# Nanobody substitutions against a Bacillota DNA-packaging protein

The target is a DNA-packaging protein from Bacillota, or possibly one domain of it. Its binding site is mostly helical, with alanines and leucines flanked by charged residues and tyrosines.

Target sequence: MMLELVRKALRVDGPDHDEEIQGLIAAARADLALSGVALEKAQSDDDPLIERAIITYCRAEFDYADQATDKLRQSYEMLKRHLTLSEEYRGGSS

Starting nanobody: QVQLVETGGGLVQPGGSLRLSCTASGFISKFTVMTWYRQAPGKQRELVAVIYGPGNKTNYTDSVRGRFTISRDNTKNMVYLQMNSLKPEDTAVYYCNVFGDDSWGQGTQVTVSS

Numbering is sequential along each chain and follows no antibody scheme. All structures and binding outcomes here come from computation, with no laboratory measurement. Each variant is built on, and compared with, the best design so far, called the incumbent.

## 1. S29A and F99L

With S29A and F99L in place, the binder is predicted to fall far short of the incumbent. Originally, S29 in CDR1 grazes target E19, and F99 in CDR3 rests against target A26, R29, A30 and L39. The variant cannot be placed reliably, so its contacts are unknown. Leucine may be too small for that patch.

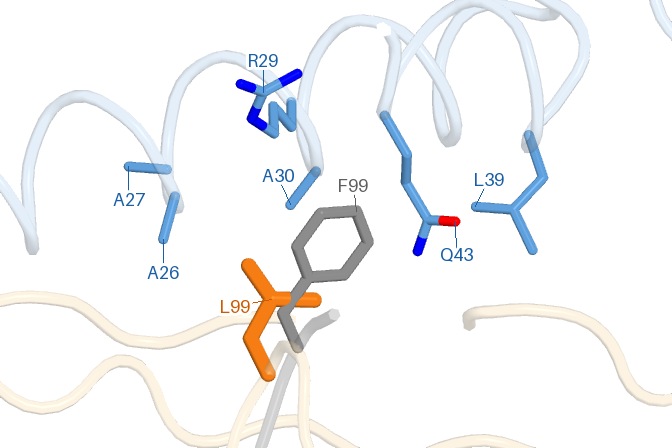
F99L near target A26, R29, A30 and L39, with the old side chain gray, the new one orange and target residues blue. The close-ups each come from a single predicted structure, whose polar contacts are dashed; some don't hold up in repeat predictions, and the text doesn't count them.

## 2. S29P and F99L

Together, S29P and F99L greatly destabilize the modelled complex, leaving no dependable binding geometry. Proline removes the hydroxyl near target E19 and constrains CDR1. The shared loss of the F99 ring is a plausible cause of this result and the previous one, although it is not isolated.

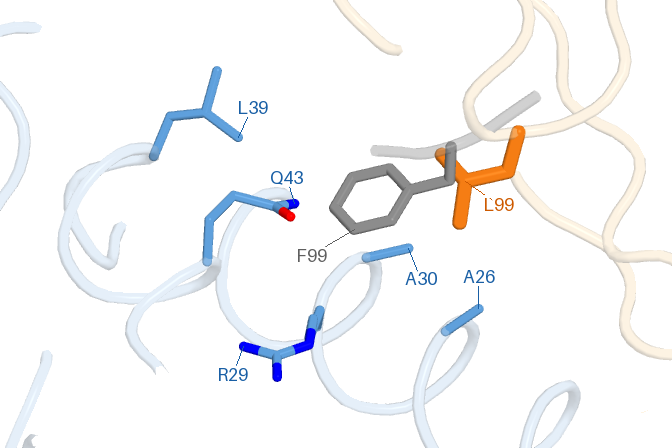
F99L beside target A26, R29, A30 and L39.

## 3. F31N and V33D

In the predictions, F31N and V33D appear to compromise binding severely. In the incumbent's CDR1, F31 lies against target E19 and E20, and V33 covers target A26 and A27. The variant's placement is uncertain, but burying an aspartate against alanines would probably be costly, since they offer its charge no partner.

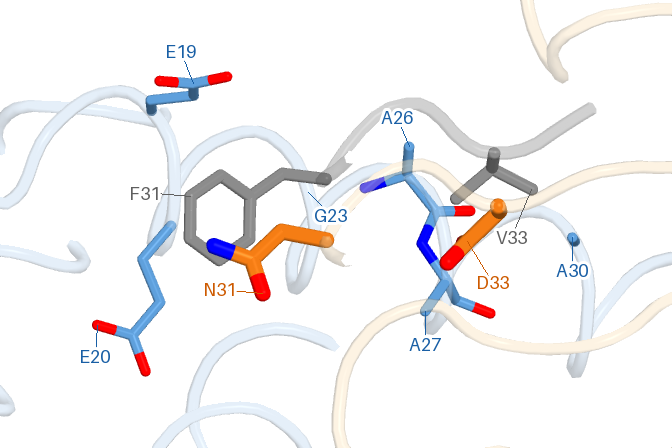
V33D and F31N with target E19, E20, A26 and A27.

## 4. F31K and Y52A

Introduced into the incumbent, F31K and Y52A produce a loss in predicted binding. Binder K31 forms a salt bridge with target E20 but gives up the phenylalanine's contact with E19. In CDR2, A52 still touches target A27, as the tyrosine did. The exposed charge pair may not repay the surface lost with both rings.

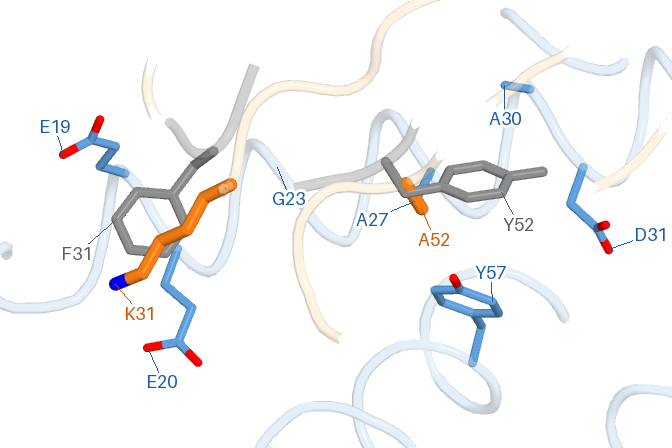
F31K and Y52A with target E19, E20 and A27.

## 5. F31R and N59I

The F31R and N59I variant is predicted to bind far worse, and its interface cannot be modelled with confidence. Arginine looks suited to target E19 and E20, which F31 touches, and isoleucine to target L34, which N59 in CDR2 touches. The original contacts therefore do not explain the loss.

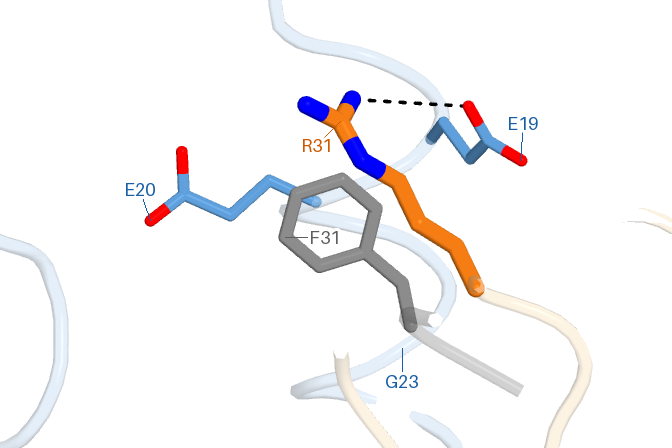
F31R near target E19, E20 and G23.

## 6. F31N and V33P

With F31N and V33P in place, the binder badly underperforms the incumbent in the model, with no trustworthy placement. Asparagine again replaces the ring beside target E19 and E20. Proline lacks a backbone NH and may distort the segment that holds V33 against target A26 and A27.

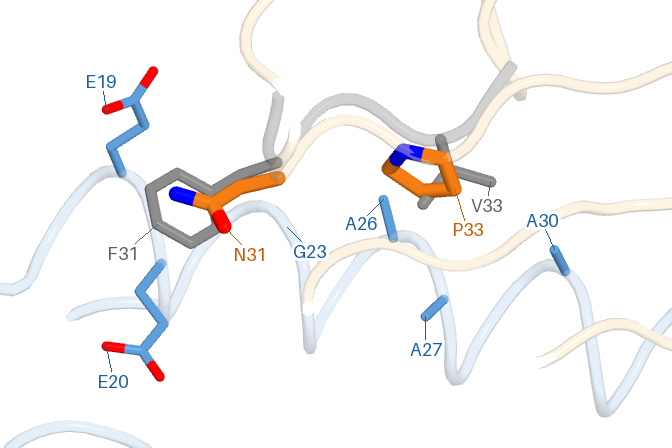
V33P and F31N with target E19, E20, A26 and A27.

## 7. N59D and F99Y

The computed outcome of N59D and F99Y is a much less stable complex, of uncertain geometry. Aspartate puts a charge where N59 meets target L34, not far from the acidic target D31. Tyrosine adds a hydroxyl where F99 meets a largely nonpolar patch, including target A30 and L39. Either could be responsible.

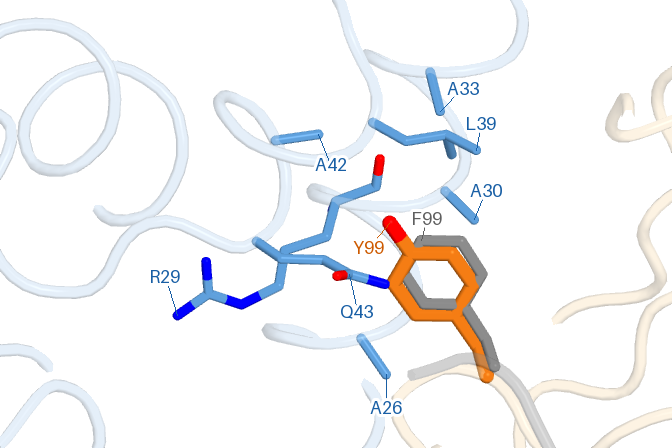
F99Y among target A26, R29, A30 and L39.

## 8. Y52I and G55R

By prediction, Y52I and G55R appear to boost binding. Binder I52 keeps the tyrosine's contact with target A27. G55 had no lasting contact, whereas R55 forms a salt bridge with target E61 and lies against Y64. This extension of the CDR2 interface plausibly helps, though the substitutions are not separated. Binder V50 loses contact with target A30, and K57 now only brushes E61, its former salt-bridge partner.

Both substitutions carry forward in the new incumbent.

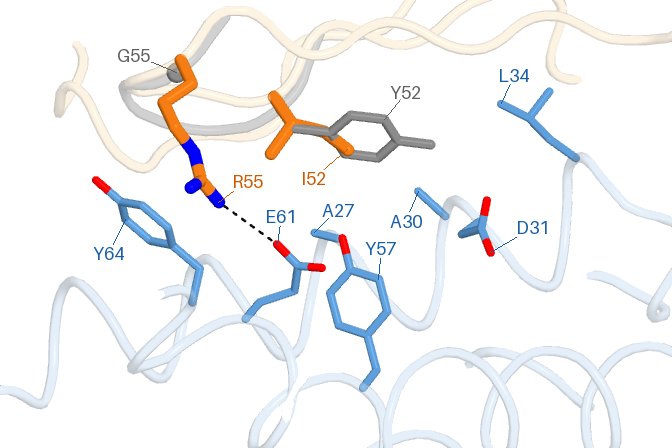
Y52I and G55R with target A27, E61 and Y64.

## 9. S29F and F31Q

Added to the new incumbent, S29F and F31Q produce a large loss in predicted binding. In that incumbent, S29 hydrogen-bonds to target E19, which phenylalanine's side chain cannot do. Glutamine meanwhile removes the ring against target E19 and E20. The missing hydrogen bond may matter, but no reliable structure emerges to check.

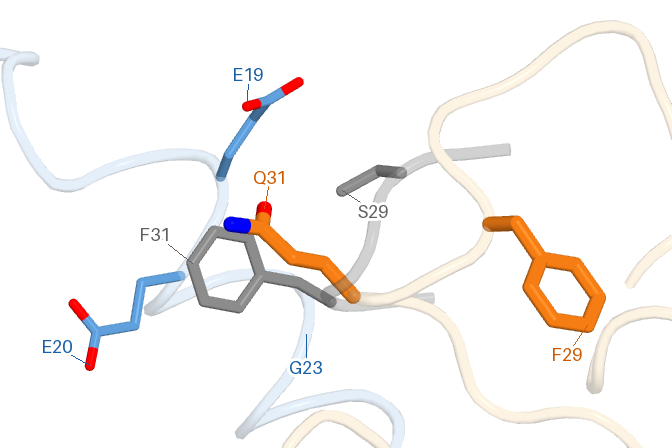
F31Q and S29F near target E19, E20 and G23.

## 10. S29N and V33W

For S29N and V33W, the modelled interface binds far worse, and the binder's position is unresolved. Asparagine changes the reach of the group that bonds to target E19. Tryptophan probably needs more room than valine occupies against target A26 and A27, where short side chains let the helix come close.

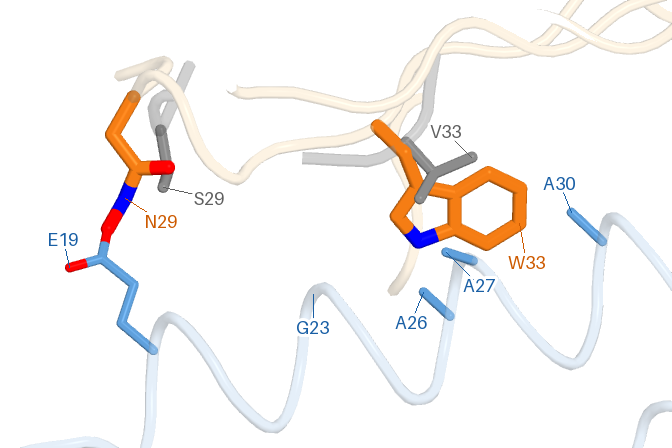
V33W and S29N with target E19, A26 and A27.

## 11. F31N and K57P

With F31N and K57P in place, the binder is expected to underperform the incumbent. Binder N31 touches target E19 but no longer E20, and S29 loses its packing against E19. K57 in CDR2 only brushed target Y57 and E61, and P57 makes no lasting contact. Thinner CDR1 contacts or a proline-strained CDR2 could account for the decline.

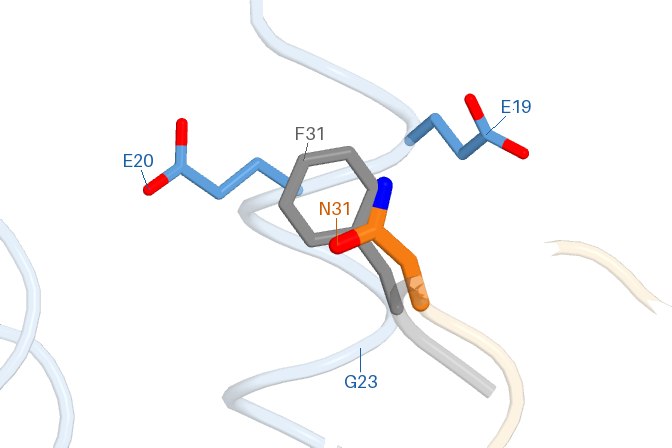
F31N beside target E19, E20 and G23.

## 12. F31Y and V33F

Combining F31Y and V33F strongly destabilizes the predicted complex, leaving its contacts unknown. Tyrosine keeps a ring available for target E19 and E20, so it is the milder change. Phenylalanine at binder position 33 may crowd target A26 and A27, as suspected for tryptophan.

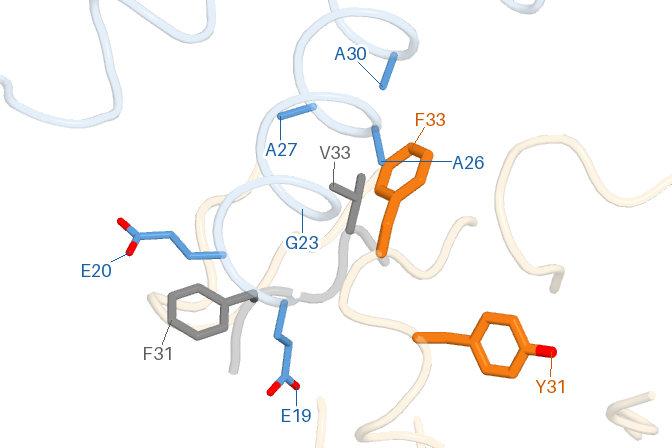
V33F and F31Y with target E19, E20, A26 and A27.

## 13. F31N and V50Y

In the model, F31N and V50Y appear to strengthen binding. In CDR2, V50 touched only target L34, while Y50 spans A30, D31 and L34 and hydrogen-bonds to D31. A ring with a polar tip suits this nonpolar patch and its acidic edge. Binder N31 retains contact with target E19 and E20, although S29 loses its packing against E19.

Nearby, binder I52 reaches target G23, R55 gains a hydrogen bond to the backbone of target E61, and K57 settles against E61. These gains suggest Y50 as the main contributor, without isolating it. Both substitutions carry forward in the new incumbent.

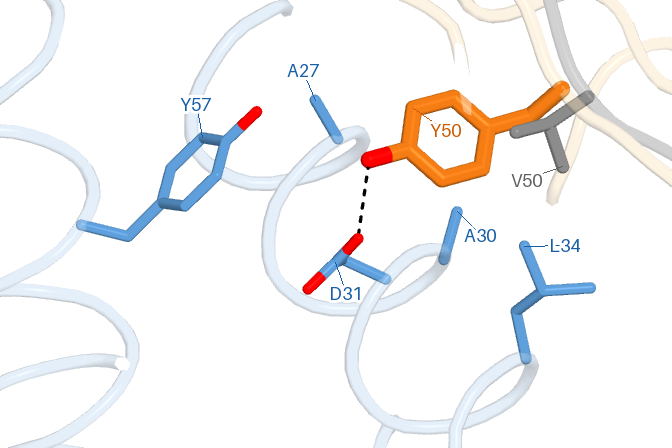
V50Y with target A30, D31 and L34.

## 14. K57H and N59L

Introduced into this incumbent, K57H and N59L produce a steep loss in computed binding, with no credible placement. Binder K57 had lain against target Y57 and formed a salt bridge with E61, while N59 touched target L34 and hydrogen-bonded to D31. Histidine is shorter and mostly uncharged, and leucine's side chain cannot hydrogen-bond, so both polar links are probably lost.

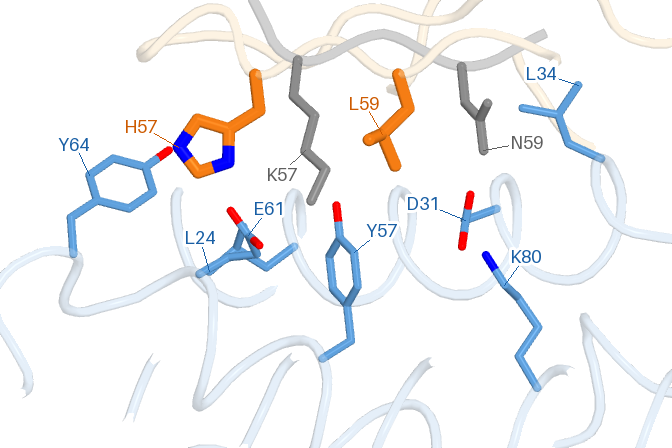
K57H and N59L with target D31, L34, Y57 and E61.

## 15. I52F and D102G

The I52F and D102G variant is predicted to bind about as well as the incumbent. Binder F52 keeps the contacts with target G23 and A27 and adds L24, but R55 loses its hydrogen bond to the backbone of target E61. These effects may cancel. Position 102 in CDR3 has no steady target contact as either residue. The incumbent stays.

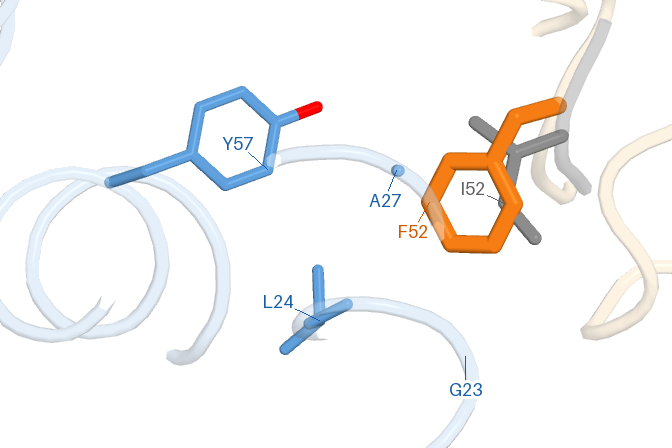
I52F with target G23, L24 and A27.

## 16. Y50V and I52Y

With Y50V and I52Y restoring the starting residues, the binder falls far behind the incumbent in predicted binding. V50 touches target A30 and L34 but loses D31 and its hydrogen bond, and Y52 keeps target A27 but loses G23. Binder R55 loses its bond to the backbone of target E61 and sits near the like-charged target R73. This suggests that positions 50 and 52 together help seat CDR2.

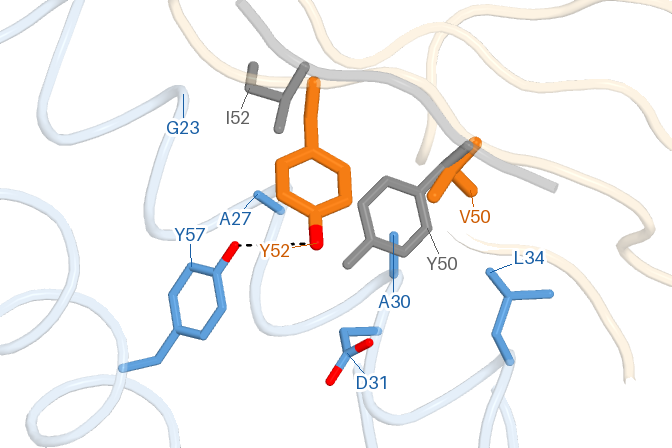
Y50V and I52Y with target G23, A27, A30, D31 and L34.

## The best design

The best design is variant 13, carrying F31N, V50Y, Y52I and G55R. It is predicted to bind far better than the starting nanobody, with moderate confidence in its interface.

Final sequence: QVQLVETGGGLVQPGGSLRLSCTASGFISKNTVMTWYRQAPGKQRELVAYIIGPRNKTNYTDSVRGRFTISRDNTKNMVYLQMNSLKPEDTAVYYCNVFGDDSWGQGTQVTVSS

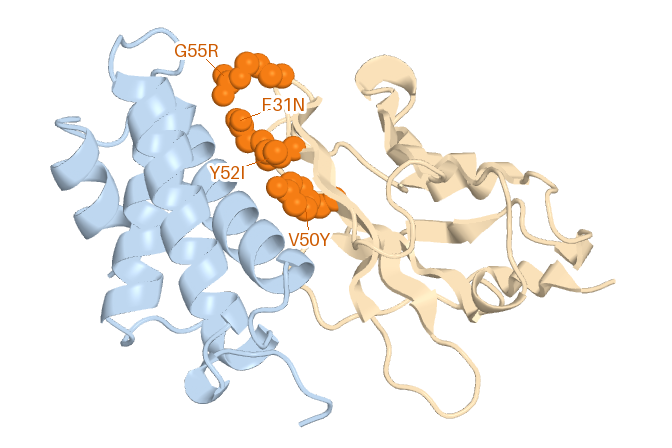
The whole final complex, with the target pale blue, the binder pale orange and side chains that differ from the start as orange spheres.

## What the target wants

The predictions favor nonpolar cover for the target helix from G23 to L34, with polar partners for the acidic residues around it. Because substitutions come in pairs, preferences at single positions are inferences.

At the center, they favor a compact binder V33 against target A26 and A27, and F99 against target R29, A30 and L39. Binder Y50 covers target A30 and L34 while bonding to D31. N59 also bonds to D31, and framework L47 adds contact with L34. Isoleucine or phenylalanine at binder position 52 suits target G23 and A27.

At the edges, they favor long, positive side chains, binder R55 and K57, which pair with target E61 and lie against Y64 and Y57 respectively. Binder S29 supplies a hydrogen bond to target E19. Neighboring position 31 accommodates phenylalanine or asparagine, and variants with a positive charge there show no predicted gain.

The predictions argue against charge, proline or large rings at binder position 33, and against leucine or tyrosine at 99. Variants that replace S29, K57 or N59, or revert Y50 and I52 together, also fare worse in the models.